Client: The target is an archaeal PRC-barrel domain-containing protein: MLEEASELMGLQVYTSAGIYLGNVTNLVIDIDKKKVEGLFINETNPLLVEESKAVSVPFRWIQSIGDIIILRYFPKRVSSKKPAAKI

The starting nanobody, numbered sequentially, is: EVQLVESGGGLVQPGGSLRLSCAASGRTSSIRSMGWFRQAPGQEREFVALIRTSSPYTDYSDSAKGRFTISRDNAKNTVYLQMNSLKPEDTGVYFCAARLGKGKFFDYWGQGTQVTVSS

A model of the two together, with the target as the first chain:
């Protein structure tokens, strides 16, 4: 199923445990593959990501996309000292 | 504006069941989805379950899957959370929340209903 990228913007993202991570603010594009790779979240929950730093979330970590986004996986702690990282 | 009132909380033994209700009033035609969140003392509020108002779309956190069922009675503007096989870890205040049509946030919240699971 195809989805307009604008429909993803602003959606709330939760971990599988139900913990709020943040809102989608942009998409991550893999230029070499010419594909949307994941979600970009500019301001994150400081309990999940140090200093509320931005993260990118690859689509393979997503369980569902609907009225909210639920992740099937998110690391317990994400370093804030690097650019948005994939794990 | 939208008002949400939860009911149905209480004290129950492990393995027991409760059914929560959330009655919506006000401008309910603008509601796109309703959900349940819960919060234990000293912890962050967490997502439990969500249902759309105009379709059978539902979603659940891992802790709710297989034990909890969210449903809606459109005639009453009421959403239910049937909670089965309750565990002490399910203890907390359960909040109903509503997300409006073009909104990206759950902007309307009830006052919560207490669920306590203990032997």
């Amino acid at each position: 199923m195809l989805e307009e990228a604008s429909e993803l913007m602003g959606l709330q993202v939760y971990t599988s445990a139900g913990i709020y991570l943040g809102n989608v603010t942009n998409l991550v594009i893999d230029i070499d593959k010419k594909k949307v790779e994941g979600l970009f979240i500019n301001e994150t929950n400081p309990l999940l990501v140090e200093e509320s730093k931005a993260v990118s979330v690859p689509f393979r970590w997503i369980q569902s996309i609907g009225d909210i986004i639920i992740l099937r996986y998110f690391p317990k702690r994400v370093s804030s000292k690097k650019p948005a990282a994939k794990i | 504006e939208v008002q949400l009132v939860e009911s149905g909380g209480g004290l129950v033994q492990p393995g027991g069941s409760l059914r929560l209700s959330c009655a919506a009033s006000g401008r309910t035609s603008s509601i796109r989805s309703m959900g349940w969140f819960r919060q234990a003392p000293g912890q962050e509020r967490e997502f439990v379950a969500l249902i759309r108002t105009s379709s059978p779309y539902t979603d659940y956190s891992d802790s709710a899957k297989g034990r909890f069922t969210i449903s809606r009675d459109n005639a009453k503007n009421t959403v239910y959370l049937q909670m089965n096989s309750l565990k002490p870890e399910d203890t907390g205040v359960y909040f109903c929340a509503a997300r409006l049509g073009k909104g990206k946030f759950f902007d309307y919240w009830g006052q919560g209903t207490q669920v306590t699971v203990s032997s």

Where do they meet?

Consultant: All structures and binding effects here are computed, not measured. The binder's Arg32, Ser33, Leu50, Arg52 and Arg99 surround the target's loop residue Asp67. Framework residues Phe37 and Phe47 cover target Tyr14, with Phe47 also reaching Ile68 and Ile70. Each mutant is compared with the template, the best design so far.

Client: How do R52E, Y57N and R99T affect affinity?

Consultant: Predicted affinity drops sharply, and no reliable pose emerges. Both arginines formed salt bridges with target Asp67, and Tyr57 rested on target Gly66. Glutamate probably repels the aspartate, though any of the mutations could contribute.

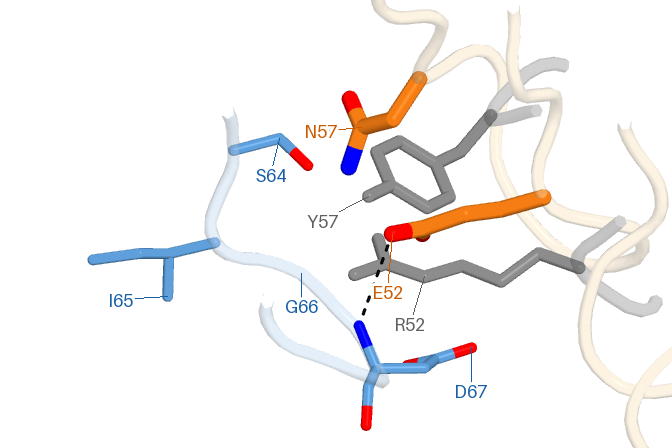
R52E and Y57N near target Gly66 and Asp67, with old side chains gray, new ones orange and target residues blue. Here and below, any dashes link polar atoms that lie close in one sampled model; some don't hold up in repeat predictions, and the text doesn't count them.

Client: Do K104L, F105S and F106T improve or worsen binding?

Consultant: They greatly worsen predicted binding, leaving the pose uncertain. In CDR3, Lys104 hydrogen-bonded to the target's Met9 backbone, while the phenylalanines lay against target Asn23 and Ile68. Leucine's side chain cannot donate that bond, and serine and threonine offer less surface.

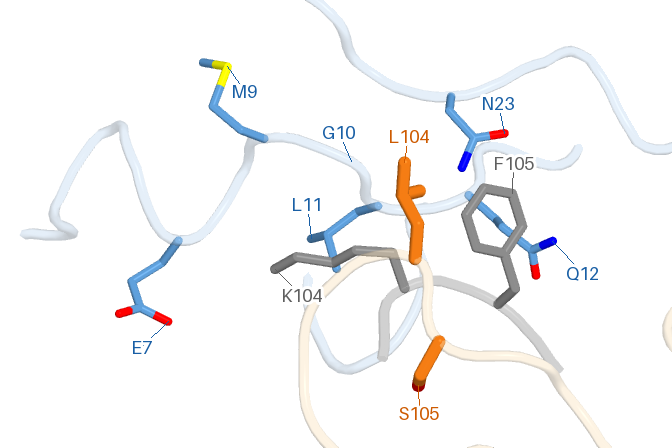
K104L and F105S overlaid on the template's pose, near target Met9, Gly10 and Asn23.

Client: R52I with F105L: stronger, weaker or no change?

Consultant: Much weaker in the prediction, with no dependable pose. Isoleucine cannot reproduce Arg52's salt bridge to target Asp67, a likely cost, though the smaller Leu105 may also matter.

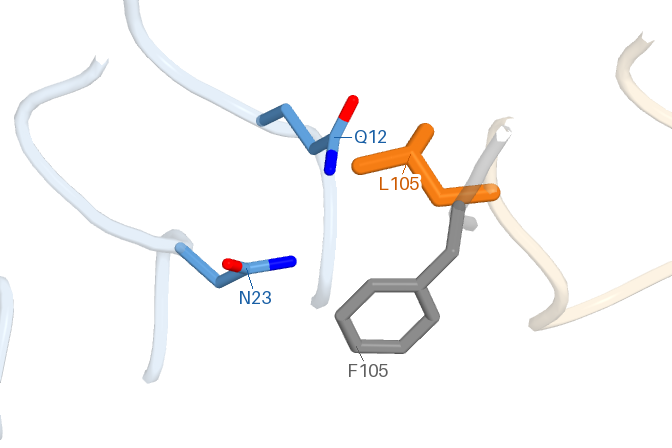
F105L overlaid on the template's pose, near target Gln12 and Asn23.

Client: How do S55D and G101K change binding?

Consultant: They boost predicted binding, and this mutant becomes the template. Neither position, in CDR2 and CDR3 respectively, steadily touches the target before or after, so contacts don't explain the gain.

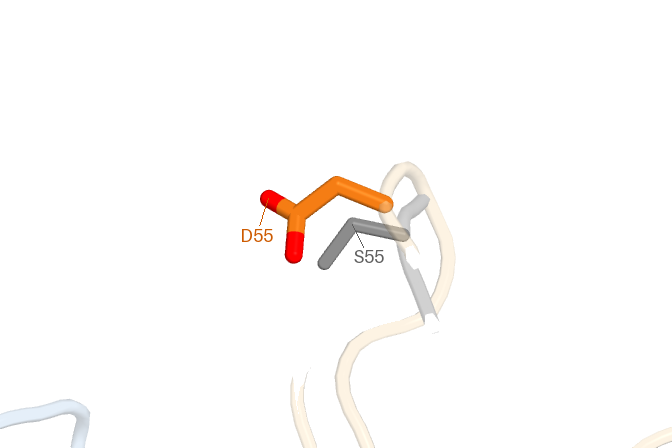
S55D, with no target residue close enough to draw.

Client: Do Y57W and R99Q improve recognition?

Consultant: No, predicted recognition worsens greatly, and the binder cannot be placed confidently. Tryptophan may crowd target Gly66, and the shorter, neutral glutamine may miss Arg99's hydrogen bond to the Asp67 backbone.

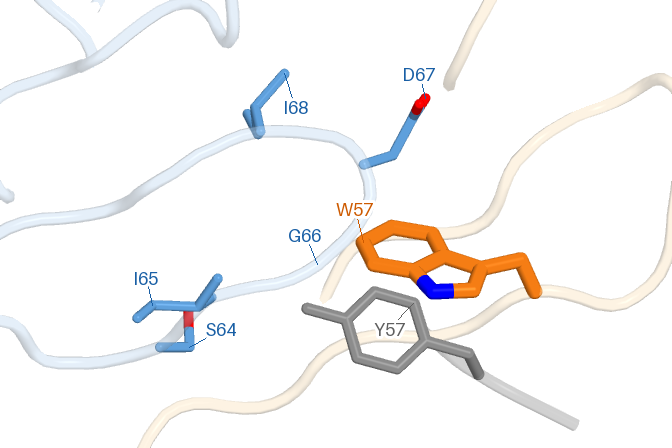
Y57W near target Ile65, Gly66 and Asp67.

Client: Is binding gained or reduced with R32S, R52E and R99K?

Consultant: Heavily reduced, the prediction says, with no settled pose. Arg32 and Arg52 both paired with target Asp67. Lysine keeps the charge at 99, but the cluster as a whole probably stops complementing the aspartate.

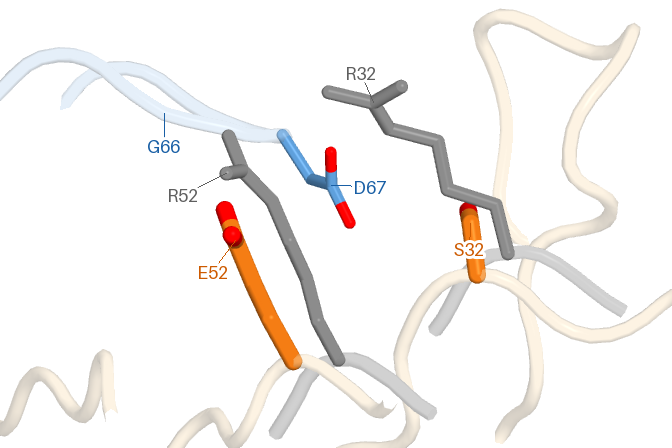
R52E and R32S near target Gly66 and Asp67.

Client: What do S29F and F105I do to affinity?

Consultant: Predicted affinity increases, and both enter the template. Position 29 in CDR1 has no steady contact either way. Phe105 had come to rest on target Gln12, and isoleucine does likewise. The ring seems dispensable, but the source of the gain is unclear.

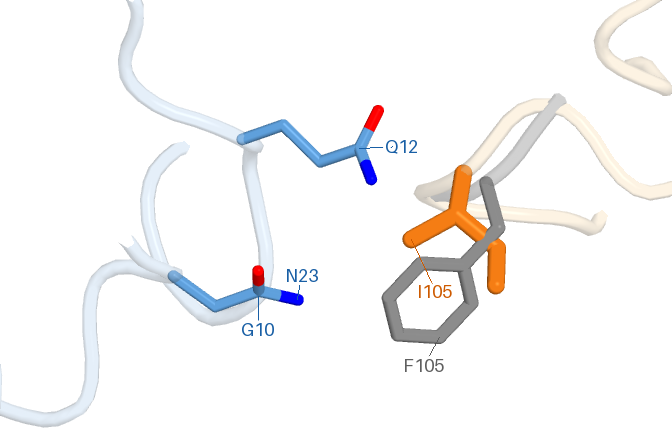
F105I near target Gly10, Gln12 and Asn23.

Client: Do S33G and Y57R help or hurt?

Consultant: They hurt predicted binding badly. Gly33 lacks serine's hydrogen bond to target Asp67, and Arg57 loses tyrosine's hold on Gly66. The binder's Arg32, Leu50 and Arg52 stop packing against Asp67, and new contacts from Arg99 apparently cannot compensate.

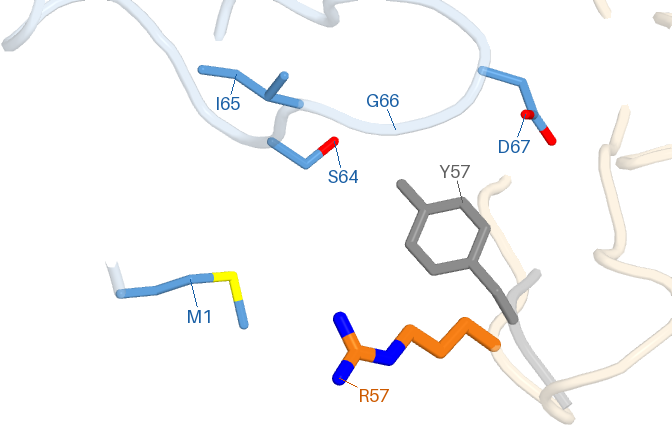
Y57R near target Ser64, Gly66 and Asp67.

Client: Where do R32L and L50V fall: stronger, weaker or unchanged?

Consultant: Far weaker, as modelled. Leu32 touches target Asp67 but cannot form a salt bridge, and the shorter Val50 keeps target Ile68 while losing Asp67. Binder Tyr57 gains a backbone hydrogen bond there, seemingly a poor exchange.

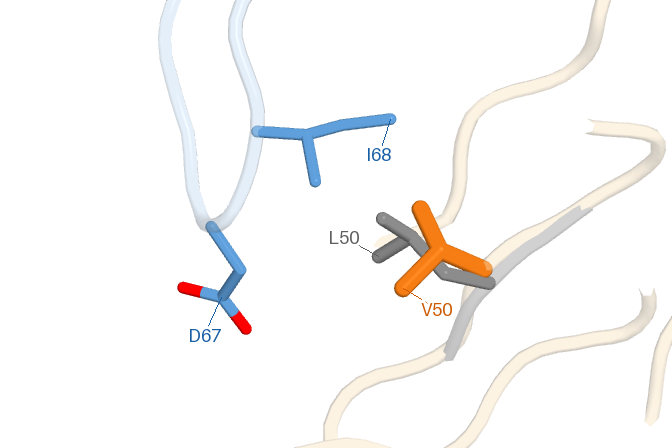
L50V near target Asp67 and Ile68.

Client: Briefly, what do S33Y and Y57W do?

Consultant: They severely erode predicted binding, and the pose becomes uncertain. Ser33 hydrogen-bonded to target Asp67, and Tyr57 lay on Gly66. Larger side chains may not fit around this loop.

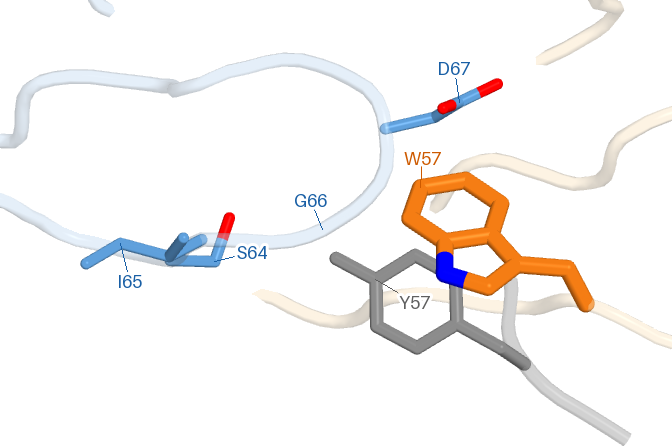
Y57W near target Ser64, Gly66 and Asp67.

Client: Is recognition better with D59S and F106L?

Consultant: No, it is predicted to be far worse. Ser59 loses aspartate's hydrogen bond to target Ser64 and only grazes Ile70. Position 106 brushes target Gln12 and Ile68 either way, which points tentatively to D59S, though binder Leu50 and Lys104 also lose packing.

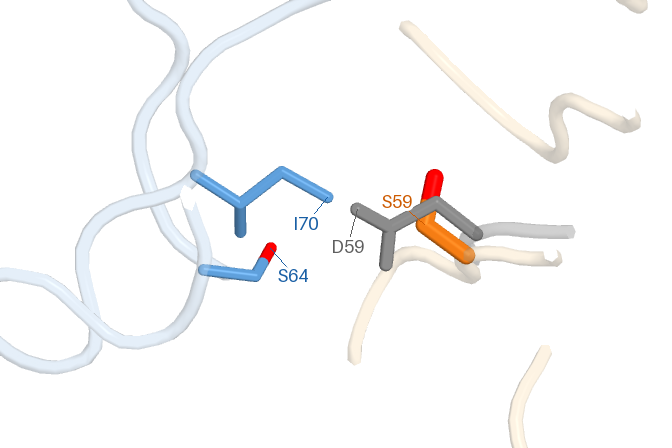
D59S near target Ser64 and Ile70.

Client: Do S33N and R99H gain or lose binding?

Consultant: They lose a great deal in the prediction, with no trustworthy pose. Both original residues hydrogen-bonded to target Asp67. Asparagine is bulkier than serine and histidine shorter than arginine, so the geometry may no longer match.

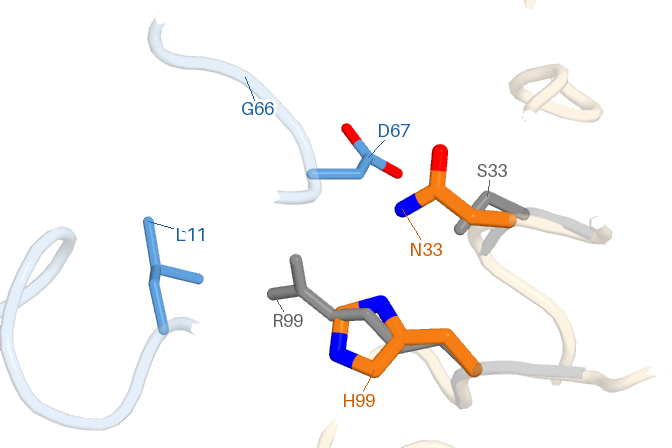
R99H and S33N overlaid on the template's pose, near target Gly66 and Asp67.

Client: What is the effect of M34V, T53L and P56G on affinity?

Consultant: Computed affinity increases, and all three join the template. None of these CDR1 and CDR2 positions makes steady contact, before or after. Binder Phe106 settles on target Ile68, while Arg52 stops packing on Asp67 but keeps its salt bridge. An indirect change in loop shape is plausible.

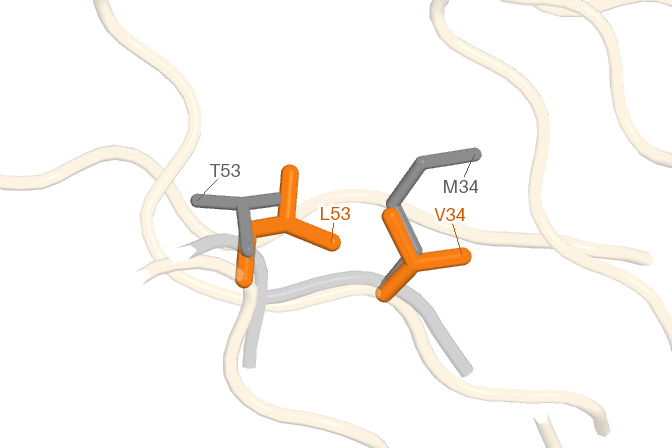
M34V and T53L, with no target residue close enough to draw.

Client: Do R52P and F106Y improve or worsen things?

Consultant: They worsen predicted binding. Proline gives up the salt bridge to target Asp67, and binder Tyr57 leaves Gly66. Tyr106 still covers target Ile68, and Arg99 now pairs with Asp67, perhaps cushioning the loss.

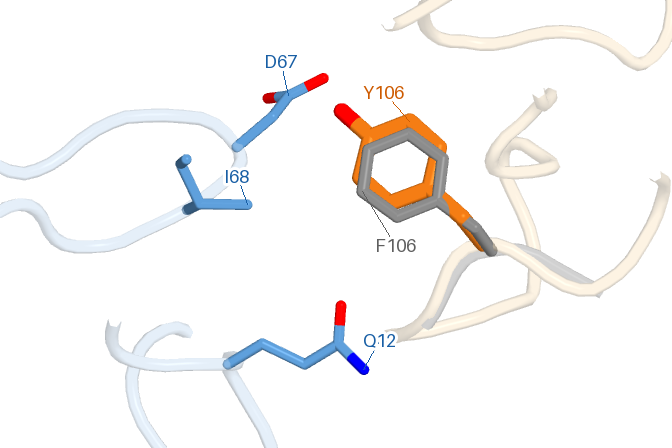
F106Y near target Gln12, Asp67 and Ile68.

Client: Are L50F, R52W and K104R stronger, weaker or the same?

Consultant: Predicted to be much weaker, without a convincing pose. Rings at 50 and 52 may crowd target Asp67, and its salt bridge from 52 goes. Lys104 by now hydrogen-bonds to the backbone of target Ser6, Glu7 and Met9, an arrangement arginine's broader tip may not fit.

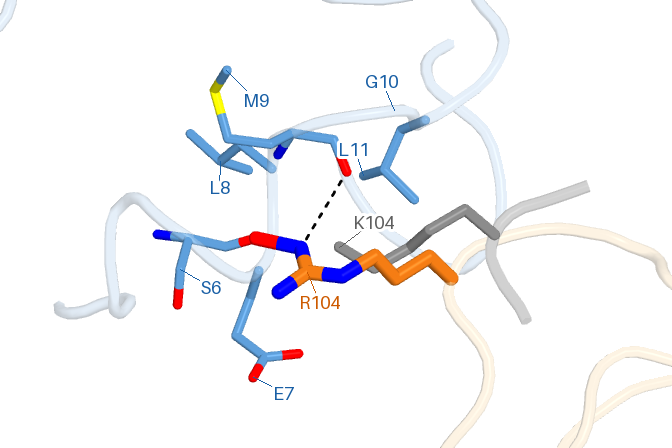
K104R near target Ser6, Glu7, Met9 and Gly10.

Client: How do R32K and K104M alter binding?

Consultant: They strongly erode predicted binding, and no clear pose remains. Methionine lacks the amino group that engaged the target's backbone. Lys32 stays positive but may not match arginine's grip on target Asp67.

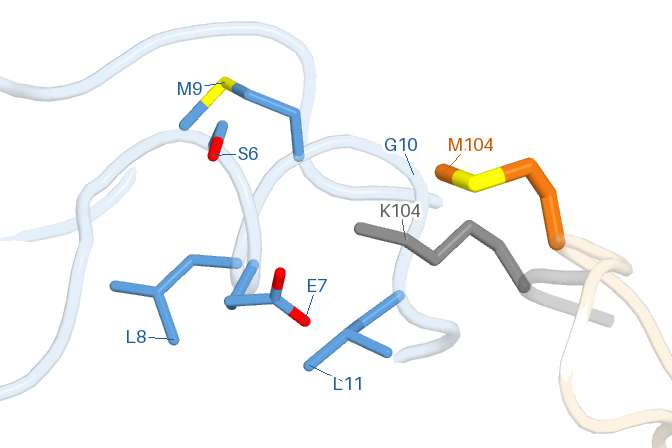
K104M overlaid on the template's pose, near target Ser6, Glu7 and Met9.

Client: Do R52K and D59L give better recognition?

Consultant: No, modelled recognition worsens. Lys52 hardly reaches target Asp67, though Arg99 picks up a salt bridge. Leu59 nestles against target Ile68 and Ile70 but forfeits the hydrogen bond to Ser64, and binder Tyr57 leaves Gly66.

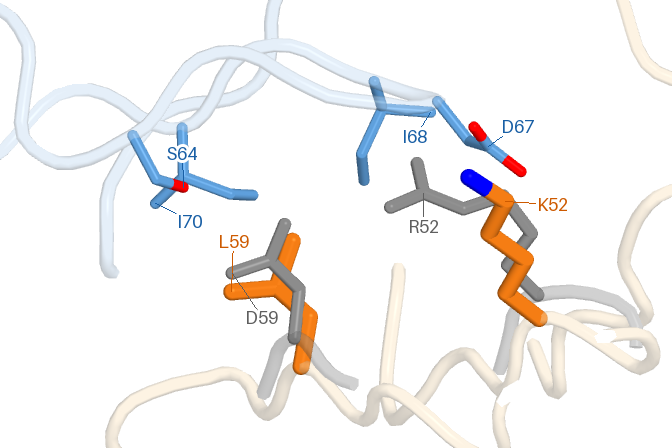
D59L and R52K near target Ser64, Asp67, Ile68 and Ile70.

Client: Is binding gained or reduced with R32Y and R99H?

Consultant: Sharply reduced in the prediction, with the pose unresolved. Tyrosine cannot replace Arg32's salt bridge to target Asp67, and histidine may fall short of the backbone that Arg99 reached.

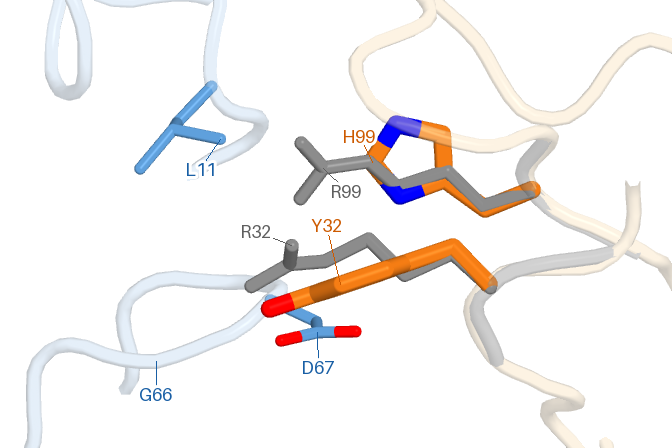
R99H and R32Y overlaid on the template's pose, near target Gly66 and Asp67.

Client: Which design is best overall?

Consultant: The template carrying S29F, M34V, T53L, S55D, P56G, G101K and F105I. It has a confidently modelled interface and is predicted to bind far better than the start: EVQLVESGGGLVQPGGSLRLSCAASGRTFSIRSVGWFRQAPGQEREFVALIRLSDGYTDYSDSAKGRFTISRDNAKNTVYLQMNSLKPEDTGVYFCAARLKKGKIFDYWGQGTQVTVSS

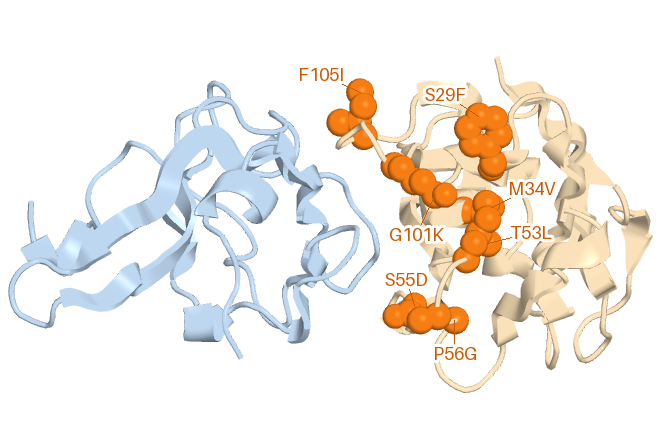
The final complex, with the target pale blue, the binder pale orange and side chains that differ from the start as orange spheres.

Client: So what does this target want?

Consultant: The predictions favor positive charge and hydrogen-bond donors around its Asp67: the binder's Arg32, Arg52, Arg99 and small Ser33, with Leu50 and Tyr57 packed alongside. They also favor Asp59 bonding to target Ser64, Lys104 against the backbone near Met9, and nonpolar side chains at 105 and 106 over Gln12 and Ile68. The framework contacts, including Phe37 and Phe47 on target Tyr14 and Asp62 on Ser16, persist but are untested.

Avoid stripping charge or adding bulk around Asp67, and don't assume lysine and arginine are interchangeable. Apart from F105I, the retained mutations lie at loop positions without steady target contact. Every mutant combines mutations, so each residue's individual role remains an inference.